The binder covers a surface made mostly of loops, with a few strand residues at its edge, on a lactococcin 972 family bacteriocin from Olsenella profusa. All structures and binding effects here are model predictions, and experiments might show otherwise.

Target sequence: MTPVSAFAATPSTDQTTVQEHGTVVDLVVPGRHVQYPSEGGTWEYGFWNAMFRSYYTVGRCHGSTAIANGRTMRSIDTAAGRRSIAEIHGLNGPMTSAQYYYRVC

Starting antibody Fv: VH: QVQLVQSGAEVKKPGSSVKVSCKASGYTFTEVGDNWVRQAPGQGLEWMGWILDFVNLIYYNPKFKGRVTITADKSTSTAYMELSSLRSEDTAVYYCARDINGSDLVYWGQGTTVTVSS VL: DIVMTQSPDSLAVSLGERATINCRSSQSVLLSGSNNALEWYQQKPGQPPKLLIYKGSNRASGVPDRFSGSGSGTDFTLTISSLQAEDVAVYYCFHGYNAPFTFGGGTKVEIK

Computed backbone of the complex, before any changes:
């Protein structure tokens, strides 16, 4: 189990303040990790099947973000009950770090 | 070919419970949301709740809070909705509807008529 | 809860003429870009509802070209460009933006 620290990220939009919440893994442990955010729902993140992934499913408008290997993938705002998808293809090695976030709208 | 087949019509007395089943066949999708929708005679559609078994989430319409229980059994591809403390105004056709892989309510069961009368 | 308000409650249209149904949500159901968490359903007597339009404007599989959805945010329109006899039904808008999900009150479409 990786040591995972959750962060609140400042939203980038000016219409509604959207907090992005997340974790930073400086040394990525392969595998799917699951958390149950206080905003509700199921947040799945990590590295498996050659992708860095951040998936979020909750009963309200939501999204997710993955940051790895110098790339950022931010999902579209996603309808309730659909899995938001943020995926980065790449290699995971001992010097790789990744960041994973979820948000509600 | 996806099919949702619901259990048969029920006649119930006030104060009792009803449990309606919805069995799916003809698909192997992994991300399924089981929705329940009812329609009283001559009335519109009313969303009751939803189970997202693949992520262990359940949502209920607050108007039914405490009376509706939604469950699913992956091994039989069957979802269930139980409505307790039945009243005459619960007389309705109850539908199951599934969203698959982020699809909207694409698949609907045939409906189950529940009549609540003395 | 997002309230979905349809108008009119009923509509009588001559065969081959245009039918227009409006739906207003009490708050925006726009997700991003042109992606709205808004659907239209058709229900014929004695049948379950059938999905016609998803994401505000996309026709579901097998739905004839005469059906179109338009609008964004809070205001949506279902248009039947040339009404056919088999289009006699009740039409419902529906949002999947935030639970609880809600339907509009329905619009009954009849032949004039």
């Amino acid at each position: 189990m990786t040591p995972v620290s959750a962060f609140a990220a400042t939203p980038s939009t000016d219409q509604t303040t959207v907090q992005e919440h997340g974790t930073v893994v400086d040394l990525v442990v392969p595998g799917r990790h699951v958390q149950y955010p206080s905003e509700g729902g199921t947040w799945e993140y990590g590295f498996w099947n050659a992708m860095f992934r951040s998936y979020y499913t909750v009963g309200r408008c939501h999204g997710s973000t993955a940051i790895a290997n110098g790339r950022t993938m931010r999902s579209i705002d996603t309808a309730a009950g659909r899995r938001s998808i943020a995926e980065i293809h790449g290699l995971n090695g001992p010097m790789t770090s990744a960041q994973y976030y979820y948000r509600v709208c | 070919q996806v099919q949702l087949v619901q259990s048969g019509a029920e006649v119930k007395k006030p104060g009792s419970s009803v449990k309606v089943s919805c069995k799916a066949s003809g698909y192997t999708f992994t991300e399924v949301g089981d929705n329940w929708v009812r329609q009283a005679p001559g009335q519109g559609l009313e969303w009751m709740g939803w189970i997202l078994d693949f992520v262990n989430l359940i949502y209920y319409n607050p108007k039914f809070k405490g009376r509706v229980t939604i469950t699913a059994d992956k091994s039989t591809s069957t979802a269930y909705m139980e409505l307790s403390s039945l009243r005459s105004e619960d007389t309705a056709v109850y539908y199951c509807a599934r969203d698959i892989n982020g699809s909207d309510l694409v698949y609907w069961g045939q409906g189950t008529t529940v009549t609540v009368s003395s | 809860d997002i309230v979905m308000t349809q108008s009119p409650d009923s509509l009588a249209v001559s065969l081959g003429e245009r039918a227009t149904i409006n739906c207003r949500s009490s708050q925006s159901v726009l997700l991003s870009g042109s992606n709205n968490a808004l659907e239209w359903y058709q229900q014929k007597p004695g049948q379950p509802p059938k999905l016609l339009i998803y994401k505000g404007s996309n026709r579901a599989s097998g739905v004839p070209d005469r059906f179109s959805g338009s609008g964004s945010g809070t205001d949506f329109t279902l248009t039947i460009s040339s009404l056919q006899a088999e289009d006699v039904a009740v039409y419902y808008c529906f949002h999947g933006y935030n639970a609880p999900f809600t339907f509009g009150g329905g619009t009954k479409v009849e032949i004039k």

Numbering runs sequentially along each chain rather than following an antibody scheme. At the start, VL lies against target G59 to C61 and D77 to A80. VH meets target G41, T42, T57, G59, A80 and G81, and forms salt bridges with R82 and R83.

## Variant 1

VH L57 rests against target G41 and T57, while VH G102 grazes target R82 and VL A37 grazes target A79. What is the expected affinity change for VH L57Y + VH G102S + VL A37V?

Result: None to speak of, so the starting design stays. VH Y57 contacts target G41, V58 and G59 and hydrogen-bonds to the G59 backbone. VH Y59 loses its own bond there, so one tyrosine may simply replace the other.

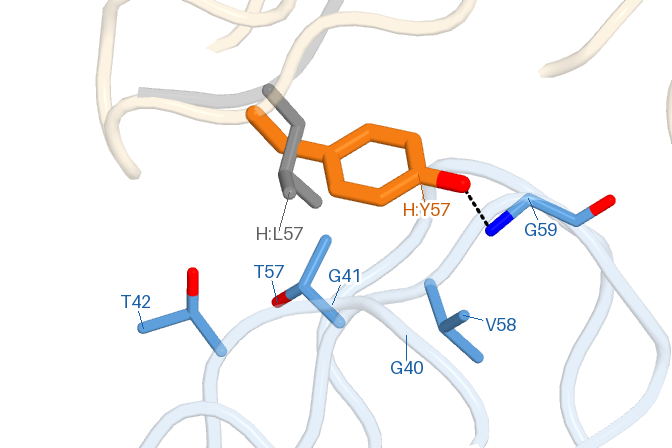
VH L57Y near target G41, T57, V58 and G59, with the old side chain gray, the new one orange and target residues blue. In every panel, a dashed line is a polar contact in that particular model; a bond that most other predictions lack is treated as absent in the text.

## Variant 2

VL L31, in CDR-L1, nestles against target C61, D77, T78 and A79. How does VL L31K bind compared with the best design so far?

Result: It is predicted to bind far more weakly and is dropped. Its placement is uncertain, but this patch probably suits a nonpolar side chain better than a charge that is costly to bury.

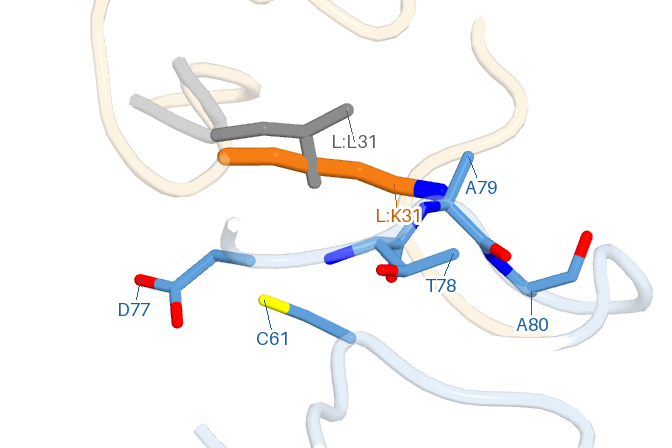
VL L31K near target C61 and D77 to A80, with the two designs superimposed.

## Variant 3

VH L52 lightly touches target T57 and G81, and VL S32 skims target I76 and D77. Does VH L52F + VL S32K bind more tightly than the best design so far?

Result: No; predicted binding is weaker, and neither mutation is kept. There is no reliable bound structure to explain the loss.

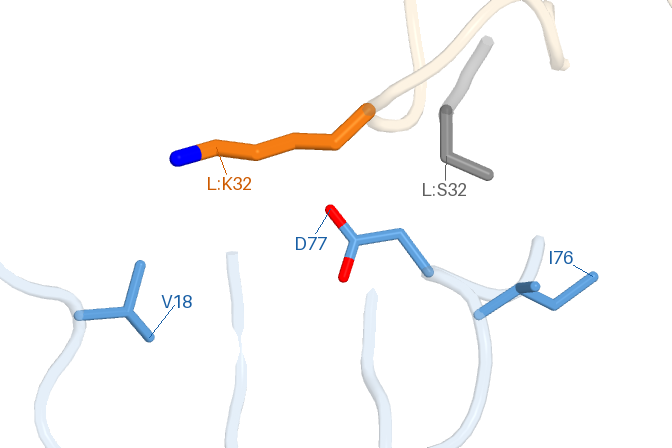
VL S32K near target V18, I76 and D77.

## Variant 4

VL N98, in CDR-L3, lies against target R60 and hydrogen-bonds to the C61 backbone. Does VL N98R affect binding?

Result: It seems to: modelled binding weakens, so asparagine stays. The variant cannot be placed with confidence, but arginine may forfeit the hydrogen bond and repel target R60.

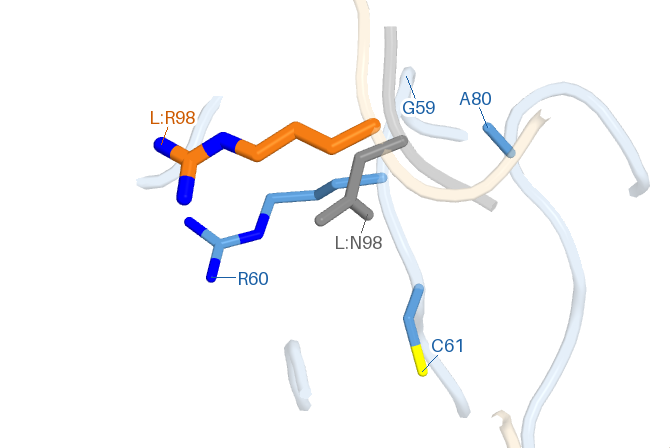
VL N98R near target G59, R60, C61 and A80.

## Variant 5

VL A99 shares a backbone hydrogen bond with target G59. How does VL A99S look for binding?

Result: Unremarkable, with predicted binding about the same, and alanine stays. Serine makes the same bond, which needs only main-chain atoms and probably explains the tolerance.

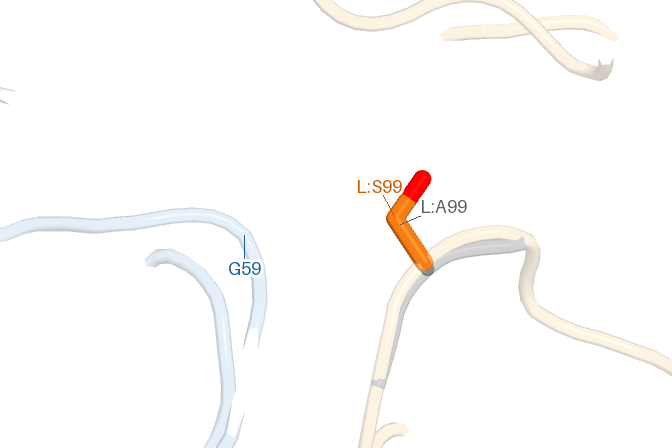
VL A99S beside target G59.

## Variant 6

VH Y59, in CDR-H2, rests on target G59 and hydrogen-bonds to its backbone. VH N101, in CDR-H3, has no consistent target contact. What happens to binding with VH Y59D + VH N101Q?

Result: It is predicted to improve, and both mutations carry forward. VH D59 only brushes target G59, but VH Q101 lies against target R82 and bonds to it through its own backbone. VH L57 also shifts onto target V58. The longer glutamine may gain more than is lost with the tyrosine, though this variant cannot separate the two.

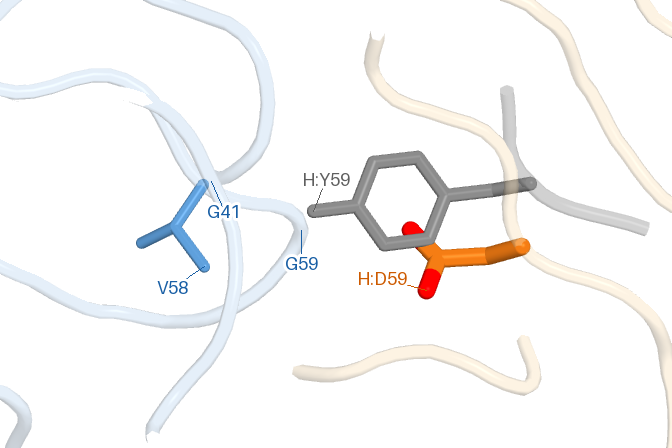
VH Y59D near target G41, V58 and G59.

## Variant 7

VH L57 now sits against target V58. What is the expected affinity change for VH L57M?

Result: A decrease, so leucine stays. Methionine touches both target T57 and V58, so the contacts do not explain the loss. Leucine's branched shape may fit better.

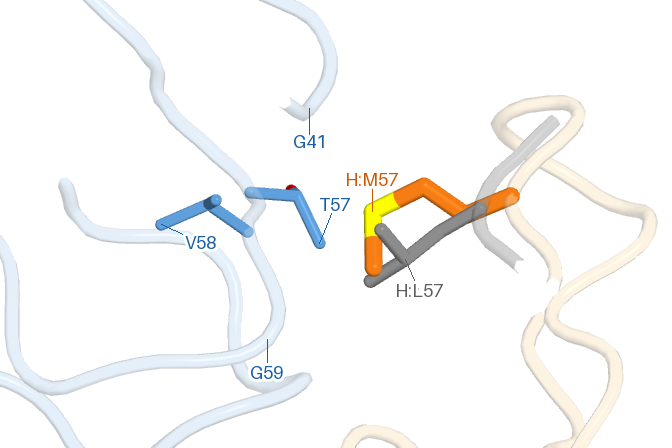
VH L57M near target G41, T57, V58 and G59.

## Variant 8

VH D99 makes no lasting target contact, VL S32 grazes target D77, and VL F101 rests on target A80. How does VH D99N + VL S32D + VL F101L bind compared with the best design so far?

Result: It is predicted to bind more tightly, and all three mutations carry forward. VL D32 settles against target I76, while VL L101 only skims target A80. VL G96 gains a backbone bond with target A80, and VL L31 gains packing against target D77 and T78. VL may seat better on this loop, but no single mutation can take the credit.

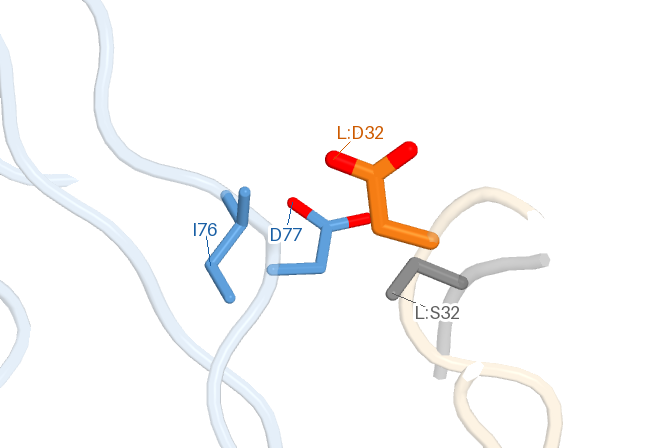
VL S32D beside target I76 and D77.

## Variant 9

VL L31 covers target D77, T78 and A79, and VL D32 touches target I76. Does VL L31F + VL D32S bind more tightly than the best design so far?

Result: No; computed binding is weaker, and the pair is dropped. Both positions keep their partners, but VL Y97 loses its backbone bond with target C61. The larger ring may displace CDR-L3, or the missing aspartate may matter.

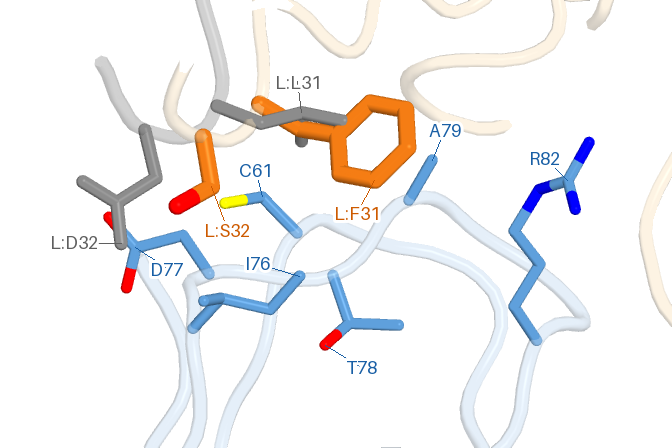
VL L31F + VL D32S near target C61 and I76 to A79.

## Variant 10

VH G102, in CDR-H3, makes only glancing contact with target R82. Does VH G102P affect binding?

Result: It seems to: predicted binding improves, and proline carries forward. Its backbone hydrogen-bonds to target R82, and VH Q101 gains a bond to the target G81 backbone. Replacing flexible glycine with proline likely holds the loop in a shape suited to these bonds.

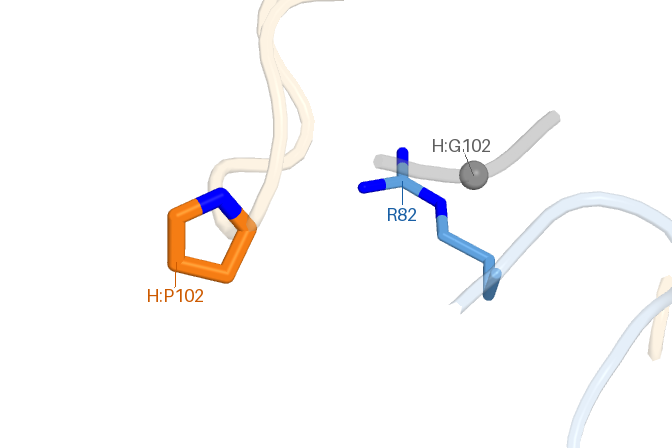
VH G102P beside target R82, with the two designs superimposed.

## Variant 11

VH L57 touches target V58, and VL D32 touches target I76. VH Q101 lies against target R82 and bonds to the G81 backbone. How does VH L57N + VH Q101Y + VL D32L look for binding?

Result: Poor; modelled binding deteriorates sharply, and none is kept. VH Y101 preserves the glutamine's contacts, but VH N57 merely grazes target G41 and VL L32 moves to target D77. Despite new packing elsewhere, VH V55 loses its bond to target T42 and VH D104 its salt bridge with target R82, which may account for the drop.

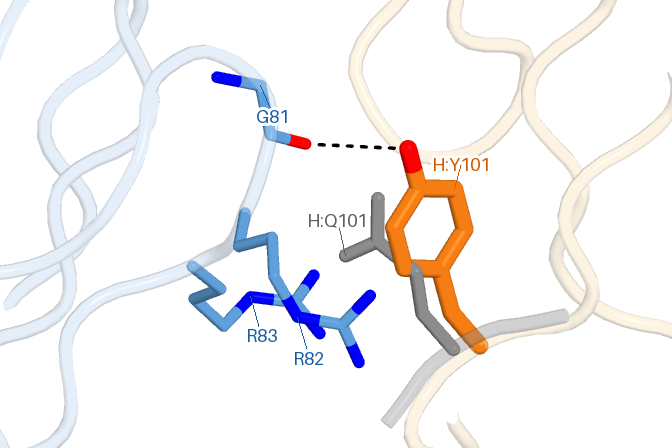
VH Q101Y near target G81, R82 and R83.

## Variant 12

VH V55, VL G96 and VL Y97 bond through their backbones to target T42, A80 and C61, respectively. The valine also rests on target T57, and the tyrosine on C61. What happens to binding with VH V55Q + VL G96Y + VL Y97I?

Result: Predicted binding gets weaker, and the set is dropped. Those bonds survive, VH Q55 adds one to target T57, VL I97 adds one to target A80, and VL Y96 touches target A79. However, VL D32 comes close to the like-charged target D77, although it also bonds to that backbone, and VH F54 leaves target R83. Repulsion and lost packing may outweigh the gains.

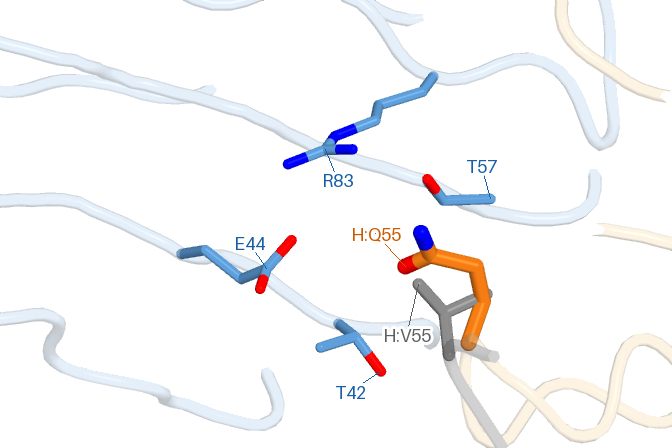
VH V55Q near target T42, E44, T57 and R83.

## Variant 13

VH Q101 bonds to the target G81 backbone and lies along target R82. What is the expected affinity change for VH Q101N?

Result: A decrease, so glutamine stays. Asparagine hydrogen-bonds to target R82 but gives up both the packing and the G81 bond. Glutamine's extra methylene probably supplies the reach for both.

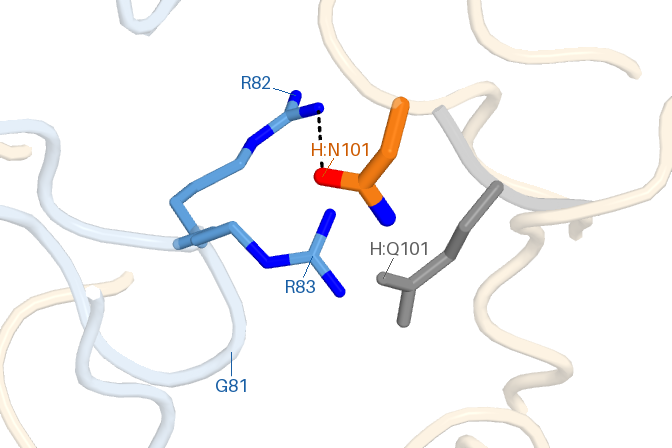
VH Q101N near target G81, R82 and R83.

## Variant 14

VH N99 brushes target R82, while VH Q101 engages target G81 and R82. How does VH N99S + VH Q101N bind compared with the best design so far?

Result: It is predicted to bind more weakly and is dropped. VH S99 has no stable target contact, and VH N101 again bonds only to target R82. A new bond from the VH I100 backbone to that arginine apparently fails to make up for losing glutamine.

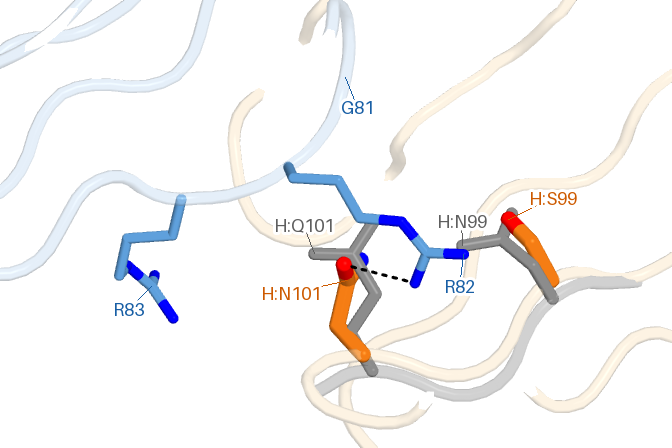
VH N99S + VH Q101N near target G81, R82 and R83.

## Variant 15

VH F54 rests on target R83, VL A37 skims target A79, and VL G96 shares a backbone bond with target A80. Does VH F54L + VL A37G + VL G96R bind more tightly than the best design so far?

Result: No; predicted binding is much weaker, and none is kept. VL R96 retains the backbone bond, but VH L54 and VL G37 make no lasting target contact. Losing an aromatic ring against target R83 and adding positive charge near an arginine-bearing loop could both contribute.

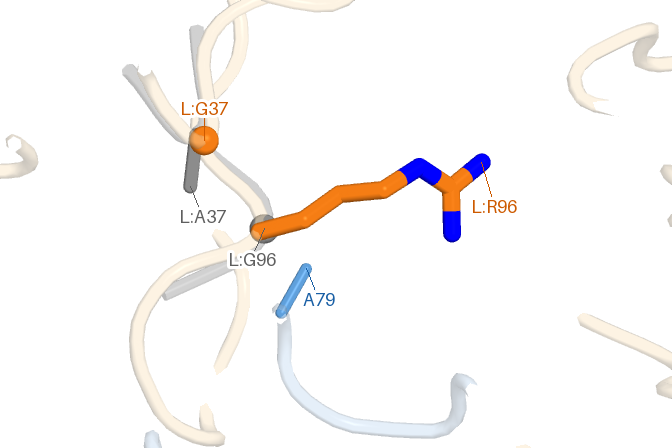
VL A37G + VL G96R near target A79.

## Variant 16

VH L57 lies against target V58. Does VH L57F affect binding?

Result: It seems to: computed binding weakens, so leucine stays. The ring spreads over target G41, V58 and G59, and other contacts appear, but VH D104 loses its salt bridge with target R82. In this design, the ring may shift VH enough to cost that ion pair.

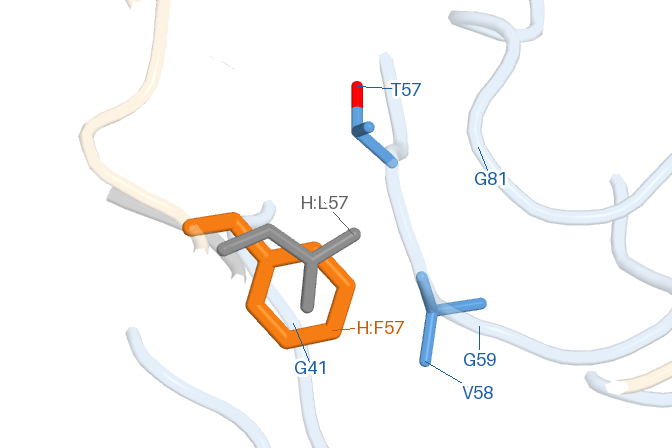
VH L57F near target G41, T57, V58 and G59.

## The best design overall

Variant 10 is the best design and is predicted to bind far more tightly than the start. It carries VH Y59D + VH D99N + VH N101Q + VH G102P + VL S32D + VL F101L.

Final sequence: VH: QVQLVQSGAEVKKPGSSVKVSCKASGYTFTEVGDNWVRQAPGQGLEWMGWILDFVNLIDYNPKFKGRVTITADKSTSTAYMELSSLRSEDTAVYYCARNIQPSDLVYWGQGTTVTVSS VL: DIVMTQSPDSLAVSLGERATINCRSSQSVLLDGSNNALEWYQQKPGQPPKLLIYKGSNRASGVPDRFSGSGSGTDFTLTISSLQAEDVAVYYCFHGYNAPLTFGGGTKVEIK

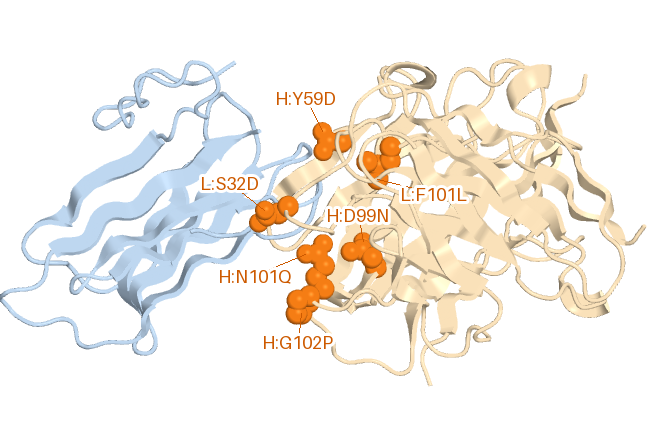
The whole final complex, with the target pale blue, the binder pale orange and side chains that differ from the start as orange spheres.

## What this target wants

The predictions favor a close hold on the target loop from I76 to R83. Around target G81 and R82, they favor glutamine at VH 101 for reach, proline at VH 102 for loop shape, and an intact salt bridge from VH D104. Target R83 pairs with acidic VH E31 and aromatic VH F54.

Leucine is favored at VL 31, over target D77 to A79, and at VH 57, against target V58. VL 96 to 99 holds target G59, C61 and A80 mainly through backbone bonds, with asparagine preferred to arginine at VL 98 and either alanine or serine tolerated at VL 99. VH D59, VH N99, VL D32 and VL L101 are supported only as parts of combinations.

The predictions argue against positive charge at VL 31 or 98, a shorter amide at VH 101, and extra packing that comes at the cost of the salt bridge to target R82.